The target is a bacterial STAS domain-containing protein.

Target sequence: MPIEYRKNLAVLTDNVTVEEAEGLLGWVQERPEARVDLAGCQHLHTAVLQVLMAADLRVTAWPADAELTAWLRTVLRDRQAA

Starting nanobody, numbered sequentially along the chain: EVQLVESGGGVVQPGGSLRLSCAASGFTVSSVNMYWYRQAAGIERELIAAIFIEGFAAYVDSVKGRFTISRDNSENTMYLQMNSLRAEDTGLYYCARDRNSDGMFRPTSEHLSWGQGTLVTVSS

Folding the sequences together gives this model.
Amino acid sequence: MPIEYRKNLAVLTDNVTVEEAEGLLGWVQERPEARVDLAGCQHLHTAVLQVLMAADLRVTAWPADAELTAWLRTVLRDRQAA
Amino acid sequence: EVQLVESGGGVVQPGGSLRLSCAASGFTVSSVNMYWYRQAAGIERELIAAIFIEGFAAYVDSVKGRFTISRDNSENTMYLQMNSLRAEDTGLYYCARDRNSDGMFRPTSEHLSWGQGTLVTVSS
């Protein structure tokens, strides 16, 4: 299961493929307080990345991979970090 | 065989413009996610712009509004238009593509195919 959905938290792990993008989009659209945990995320499909870039959500944990983390920190909207 | 050849680098004054080219062979530039990276002396390469198979582009904040990534299928070439250049934009600019055409974004060097780089120097 690449995405585990909790009440207001989506946990992304391993390879998050295109099949997950529509479900994630629908999930975040219904949750103004949506949060995402990326700690276990190694790779993601560009469709999933597009959802994350468009969503107004908070990142609670960043990937272990430093290159992925650096990129995601600069392109994702993170209201807490500004 | 996949090849990426960057060109268009040079010396420019602050506020100036340059357009970098990444000529591709062995694949079609619209068939795979492609990227521009840059590397200043003494630091790791950083992703600055991406253009995805779906056609949308993404930029890091430091270049948004100044740089534009694009591609031209008839020339099989990706471009980076760089405007309002600053001293901190100095570095070696690389184009890259995903090794796979599966749409997965893998922004680590082991999962990318790289060009040789073209040097951009913004001197005051």

All structures and mutation effects described here are computational predictions, not measurements.

## Design 1: N33->G + R106->Y

The verdict on N33->G + R106->Y is reduced predicted binding, so the starting nanobody remains the baseline. The pair removes a side chain from the binder's CDR1 loop and trades a positive charge in CDR3 for an aromatic ring. Neither version can be placed reliably on the target, so contacts cannot explain the drop.

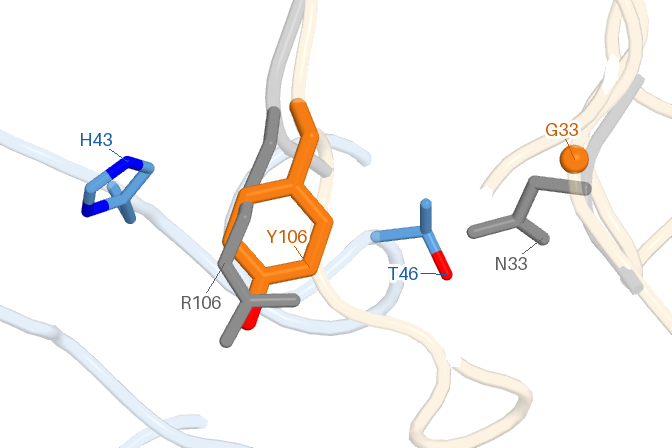
N33->G + R106->Y near target H43 and T46, with old side chains in gray, new ones in orange and target residues in blue. The close-ups each come from a single predicted structure, whose polar contacts are dashed; the text follows the consensus of the predictions, so the two can differ.

## Design 2: N33->Q + G103->H

When N33->Q + G103->H is introduced into the baseline, predicted binding is essentially unchanged. The CDR1 amide grows longer and a flexible CDR3 glycine gains a ring, but the binding geometry stays uncertain. Neither mutation is kept.

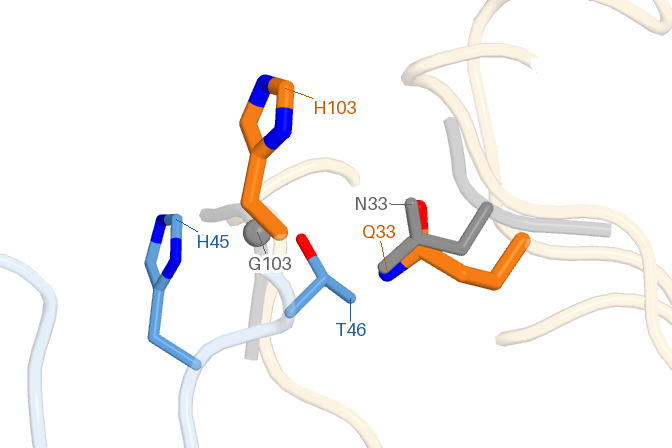
N33->Q + G103->H with target H45 and T46.

## Design 3: A58->I + T108->S

Computationally, the binder carrying A58->I + T108->S binds better than the baseline and replaces it. A defined interface now emerges. In CDR2, I58 rests against target M53, W71 and V75, a hydrophobic patch on the helices that plausibly suits isoleucine better than tiny alanine. In CDR3, S108 hydrogen-bonds to target D65 and lies against E67. Either mutation, or both, could account for the gain.

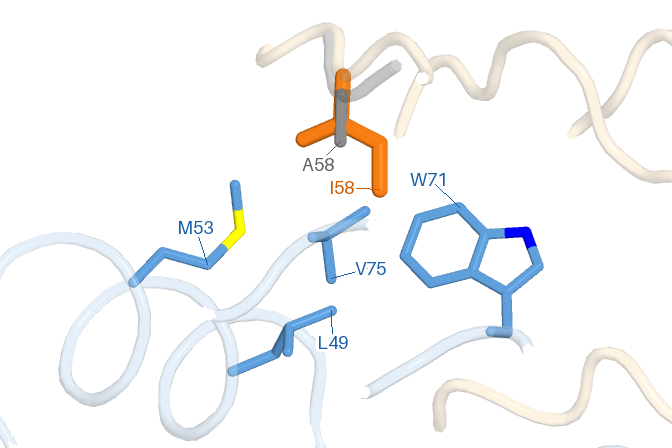
A58->I with target L49, M53, W71 and V75.

## Design 4: F52->L + F105->N

The F52->L + F105->N variant's predicted affinity falls sharply, and the pair is discarded. In the baseline, binder F52 touches target T46 and L49. Binder F105 nestles among target L49, L68 and W71 while its backbone hydrogen-bonds to that of L44. Without these rings, the nanobody has no dependable placement. Polar asparagine seems a poor match for such oily surroundings, though the leucine may contribute too.

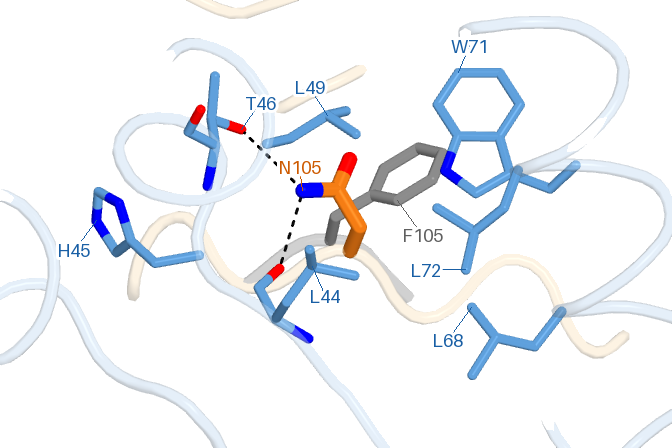
F105->N with target residues including L44, L49, L68 and W71.

## Design 5: E54->T + S108->K

For E54->T + S108->K, the verdict is weaker predicted binding, and the baseline stands. Binder E54 hydrogen-bonds to target T46 and Q50, whereas the shorter threonine reaches only Q50. K108 replaces serine's hydrogen bond to target D65 with a salt bridge. That looks attractive, but pairing charges costs hydration and side-chain freedom, so it need not be a net gain.

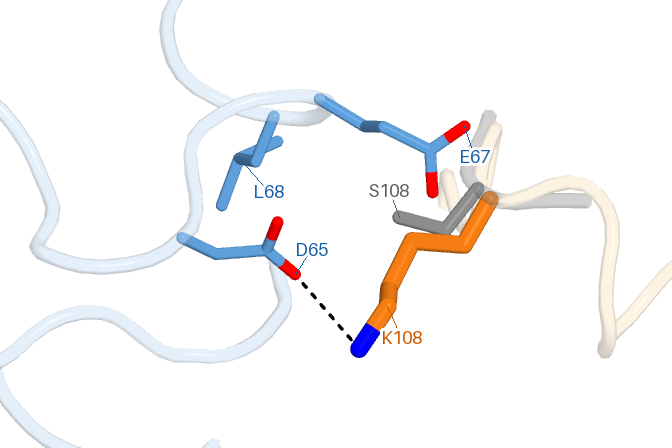
S108->K with target D65, E67 and L68.

## Design 6: F56->W + M104->G + S108->T

When F56->W + M104->G + S108->T enters the baseline, modelled binding weakens, so none is kept. The larger W56 adds target T46 and L49 to the existing contacts with Q50 and M53. However, binder M104 stretches across target T17, H43, L44 and H45, and glycine only grazes L44 and H45. Hydrogen bonds from binder 108 to target D65 and binder E54 to target Q50 also vanish. These losses may outweigh the bigger ring.

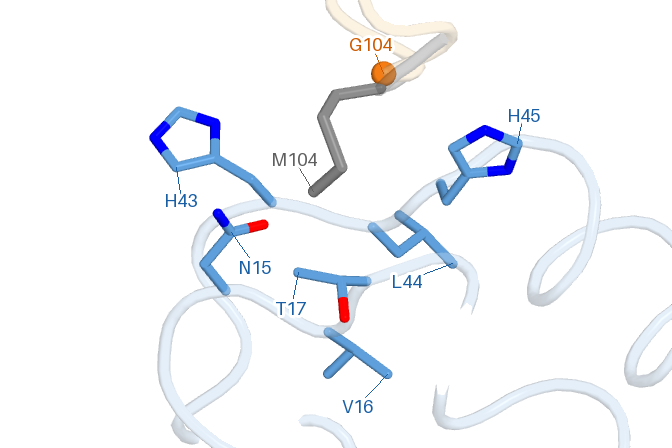
M104->G with target residues including T17, H43, L44 and H45.

## Design 7: N33->L

The binder carrying N33->L is computed to bind more favorably, and it becomes the baseline. Asparagine hardly reaches target T46, while leucine settles against it, probably suiting the threonine's methyl group. Elsewhere, binder F105 gains packing with target L44, and binder E54 loses its hydrogen bond to T46. The closer nonpolar fit appears to be worth that trade.

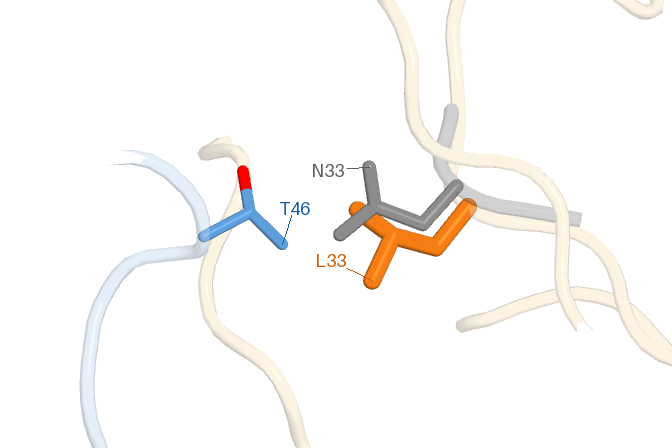
N33->L beside target T46.

## Design 8: F56->Y

The F56->Y variant's predicted affinity is maintained. Either ring lies against target Q50 and M53, suggesting that the added hydroxyl is tolerated but has little to do. The baseline keeps phenylalanine.

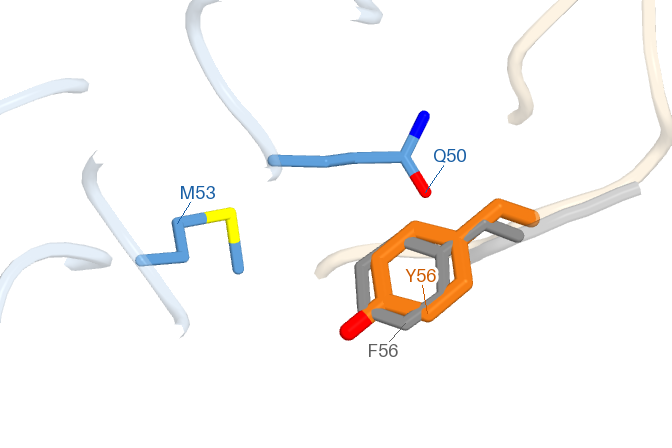
F56->Y with target Q50 and M53.

## Design 9: R106->I + S108->T

The verdict on R106->I + S108->T is a large loss of predicted binding, and both are dropped. In the baseline, binder R106 leans on target H43 and binder S108 on target E67. The variant has no trustworthy placement to compare. Both new side chains branch close to the backbone, which might disturb the shape of CDR3.

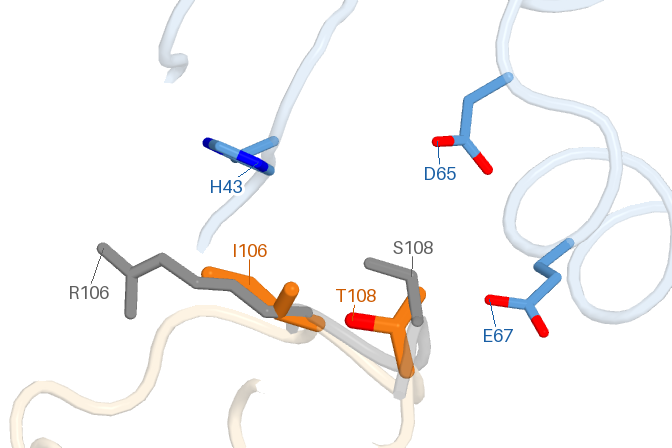
R106->I + S108->T with target H43, D65 and E67.

## Design 10: F56->Y + S109->P + H111->Y

When F56->Y + S109->P + H111->Y is introduced, predicted binding improves, and all three join the baseline. Y111 sits against target H43, which the old histidine only brushed. P109, like the serine before it, scarcely meets target E67, but it may stiffen the loop. Packing against E67 shifts from binder S108 to P107.

Y56 retains the contacts with target Q50 and M53. It made little difference alone, so the gain probably involves one or both CDR3 mutations.

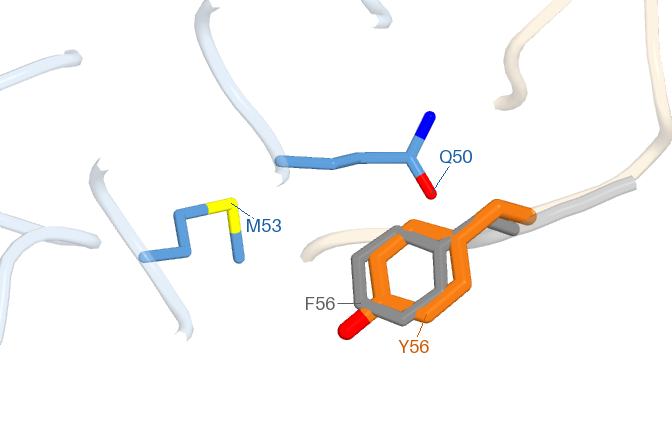
F56->Y alongside target Q50 and M53.

## Design 11: S108->P

Computationally, the binder carrying S108->P binds less well than the baseline, so serine stays. Proline has neither a hydroxyl nor a backbone NH, and the hydrogen bond to target D65 gives way to glancing contact with D65 and E67. That loss, perhaps with strain in the loop, seems to outweigh new packing between binder F52 and target L49.

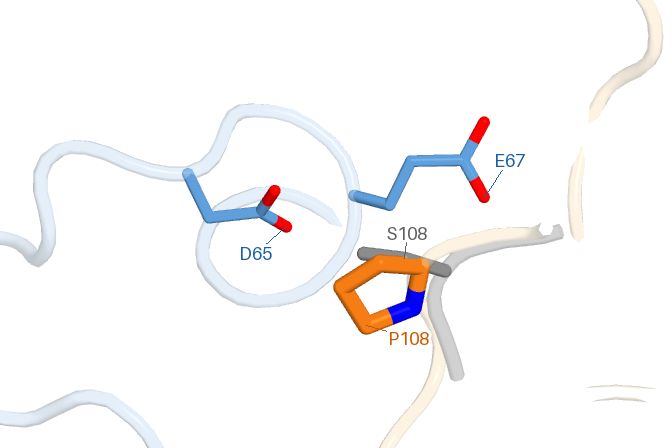
S108->P with target D65 and E67.

## Design 12: F105->T

The F105->T variant's predicted affinity drops steeply, and the baseline holds. Binder F105 contacts target L44, L49, L68 and W71 and pairs with the backbone of L44. With threonine, the complex is no longer well defined. Threonine could in principle make the same backbone bond, so this single mutation points to the large hydrophobic ring as an anchor.

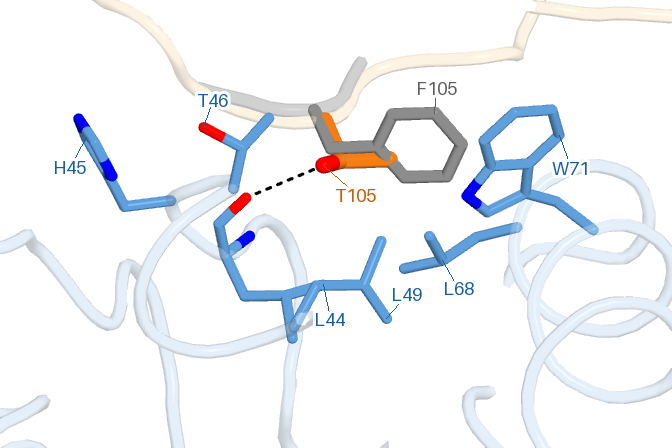
F105->T with target residues including L44, L49, L68 and W71.

## Design 13: P107->A

For P107->A, the verdict is greatly reduced predicted binding, and proline is retained. Its ring fits against target E67, L68 and W71, while alanine reaches only W71. Binder E44 also ends up near target E67, bringing negative charges together. Proline probably supplies both packing and a backbone constraint that positions CDR3.

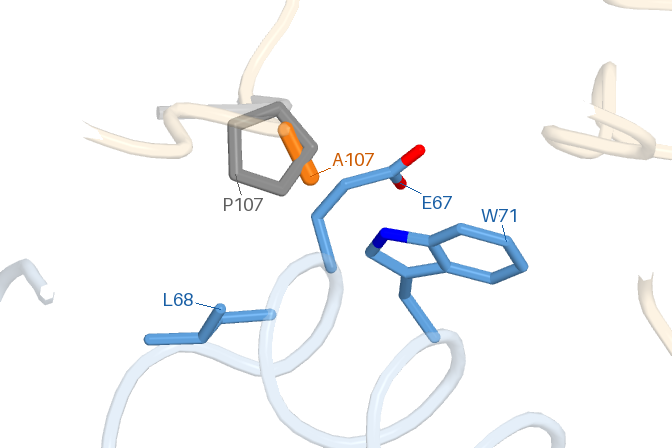
P107->A with target E67, L68 and W71.

## Design 14: Y59->K + M104->I + F105->Y

When Y59->K + M104->I + F105->Y is added to the baseline, modelled binding is severely weakened, and the set is rejected. Binder Y59 only skims target T74, but M104 spans target N15, T17 and H43 through H45, and F105 occupies the neighboring hydrophobic site. The variant cannot be positioned reliably. A branched isoleucine may fit poorly, or tyrosine may bury an unpaired hydroxyl, but the effects cannot be separated.

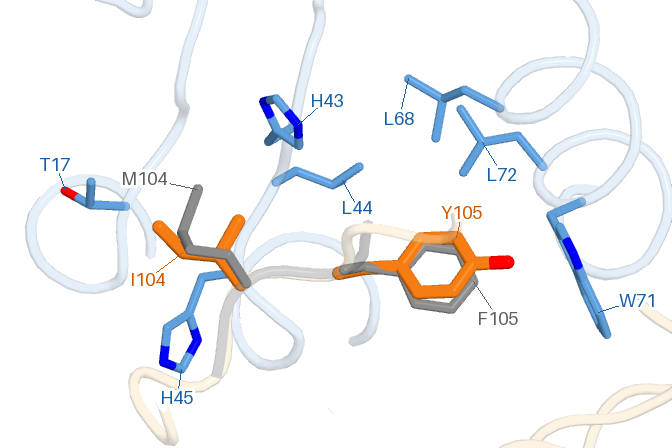
M104->I + F105->Y with target residues including T17, H43, L44, L68 and W71.

## Design 15: Y35->F + Y59->R + S108->T

The binder carrying Y35->F + Y59->R + S108->T is computed to bind less favorably, leaving the baseline in place. F35 loses tyrosine's contact with target W71, and R59 finds no lasting partner. T108 touches target E67 but, as in design 6, lacks the hydrogen bond to D65. Binder Y56 also loses its packing with target M53, and binder P107 with target E67, so the cost may be spread widely.

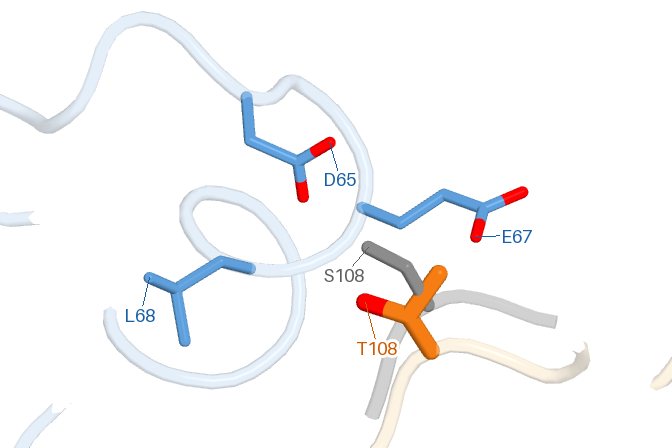
S108->T with target D65, E67 and L68.

## Design 16: P107->F

The P107->F variant's expected affinity decreases greatly, and it is set aside. Phenylalanine meets target E67, L68 and W71 just as proline does, but binder F105 loses contact with L68. The bulky ring may crowd that anchor. With both alanine and phenylalanine faring badly, proline's compact, constrained shape seems to be what matters.

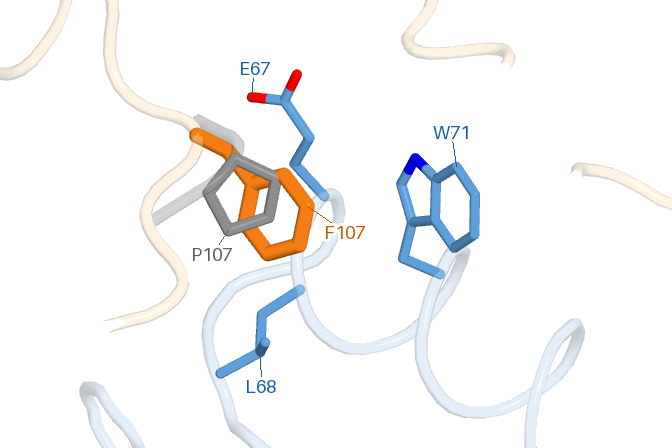
P107->F with target E67, L68 and W71.

## Design 17: I58->F

The verdict on I58->F is much weaker predicted binding, so isoleucine stays. Both side chains contact target M53, W71 and V75, although binder P107 loses its packing with target E67. These contacts do not readily explain so large a drop. The broad, flat ring may simply fit the patch less well.

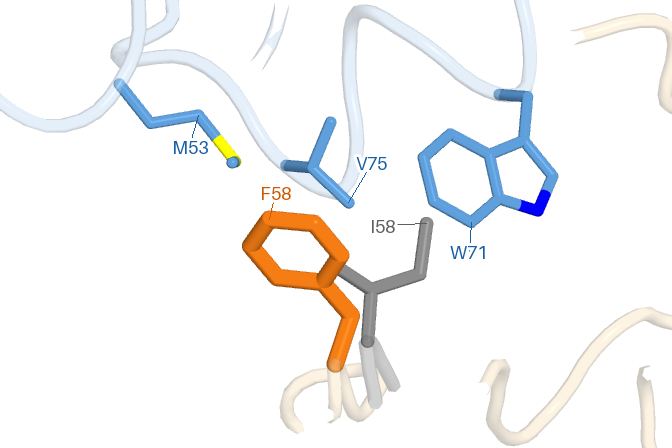
I58->F with target M53, W71 and V75.

## What this target wants

The best binder overall is design 10, which carries N33->L + F56->Y + A58->I + T108->S + S109->P + H111->Y. It is predicted to bind far better than the starting nanobody, with moderate confidence in the modelled interface.

Final sequence: EVQLVESGGGVVQPGGSLRLSCAASGFTVSSVLMYWYRQAAGIERELIAAIFIEGYAIYVDSVKGRFTISRDNSENTMYLQMNSLRAEDTGLYYCARDRNSDGMFRPSPEYLSWGQGTLVTVSS

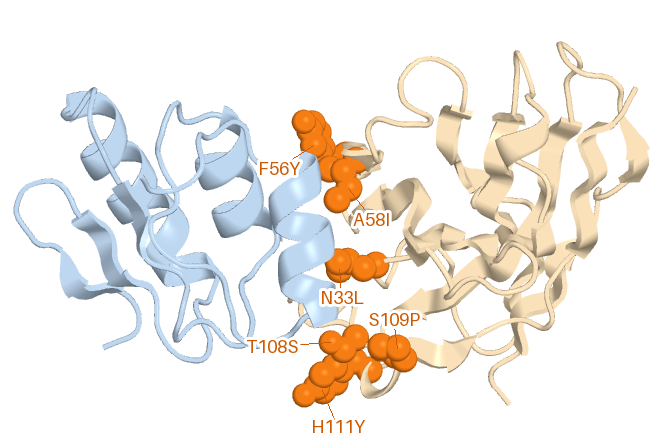
The final complex, with the target in pale blue, the binder in pale orange and side chains that differ from the start as orange spheres.

The predictions favor a CDR3 with phenylalanine at 105, set among target L44, L49, L68 and W71, and proline at 107, against E67, L68 and W71. Backbone hydrogen bonds join binder G103 to target T46 and binder F105 to target L44. Serine at 108 supplies a small polar partner for target D65. A flexible methionine at 104 along the target's loops, and R106 and Y111 against target H43, also appear useful, though these were only changed in combination.

Outside CDR3, the predictions favor aliphatic side chains: leucine at 33 against target T46, and isoleucine at 58 against M53, W71 and V75. Either phenylalanine or tyrosine serves at 56, near the hydrogen bond from binder E54 to target Q50. Binder Y35 and the framework residues Y37 and L47 further surround target W71.

The predictions argue against small polar residues at 105, replacing the proline at 107, giving up serine's hydrogen bond at 108 and enlarging 58 to phenylalanine. On this surface, matching the shape appears to count for more than adding hydrophobic bulk.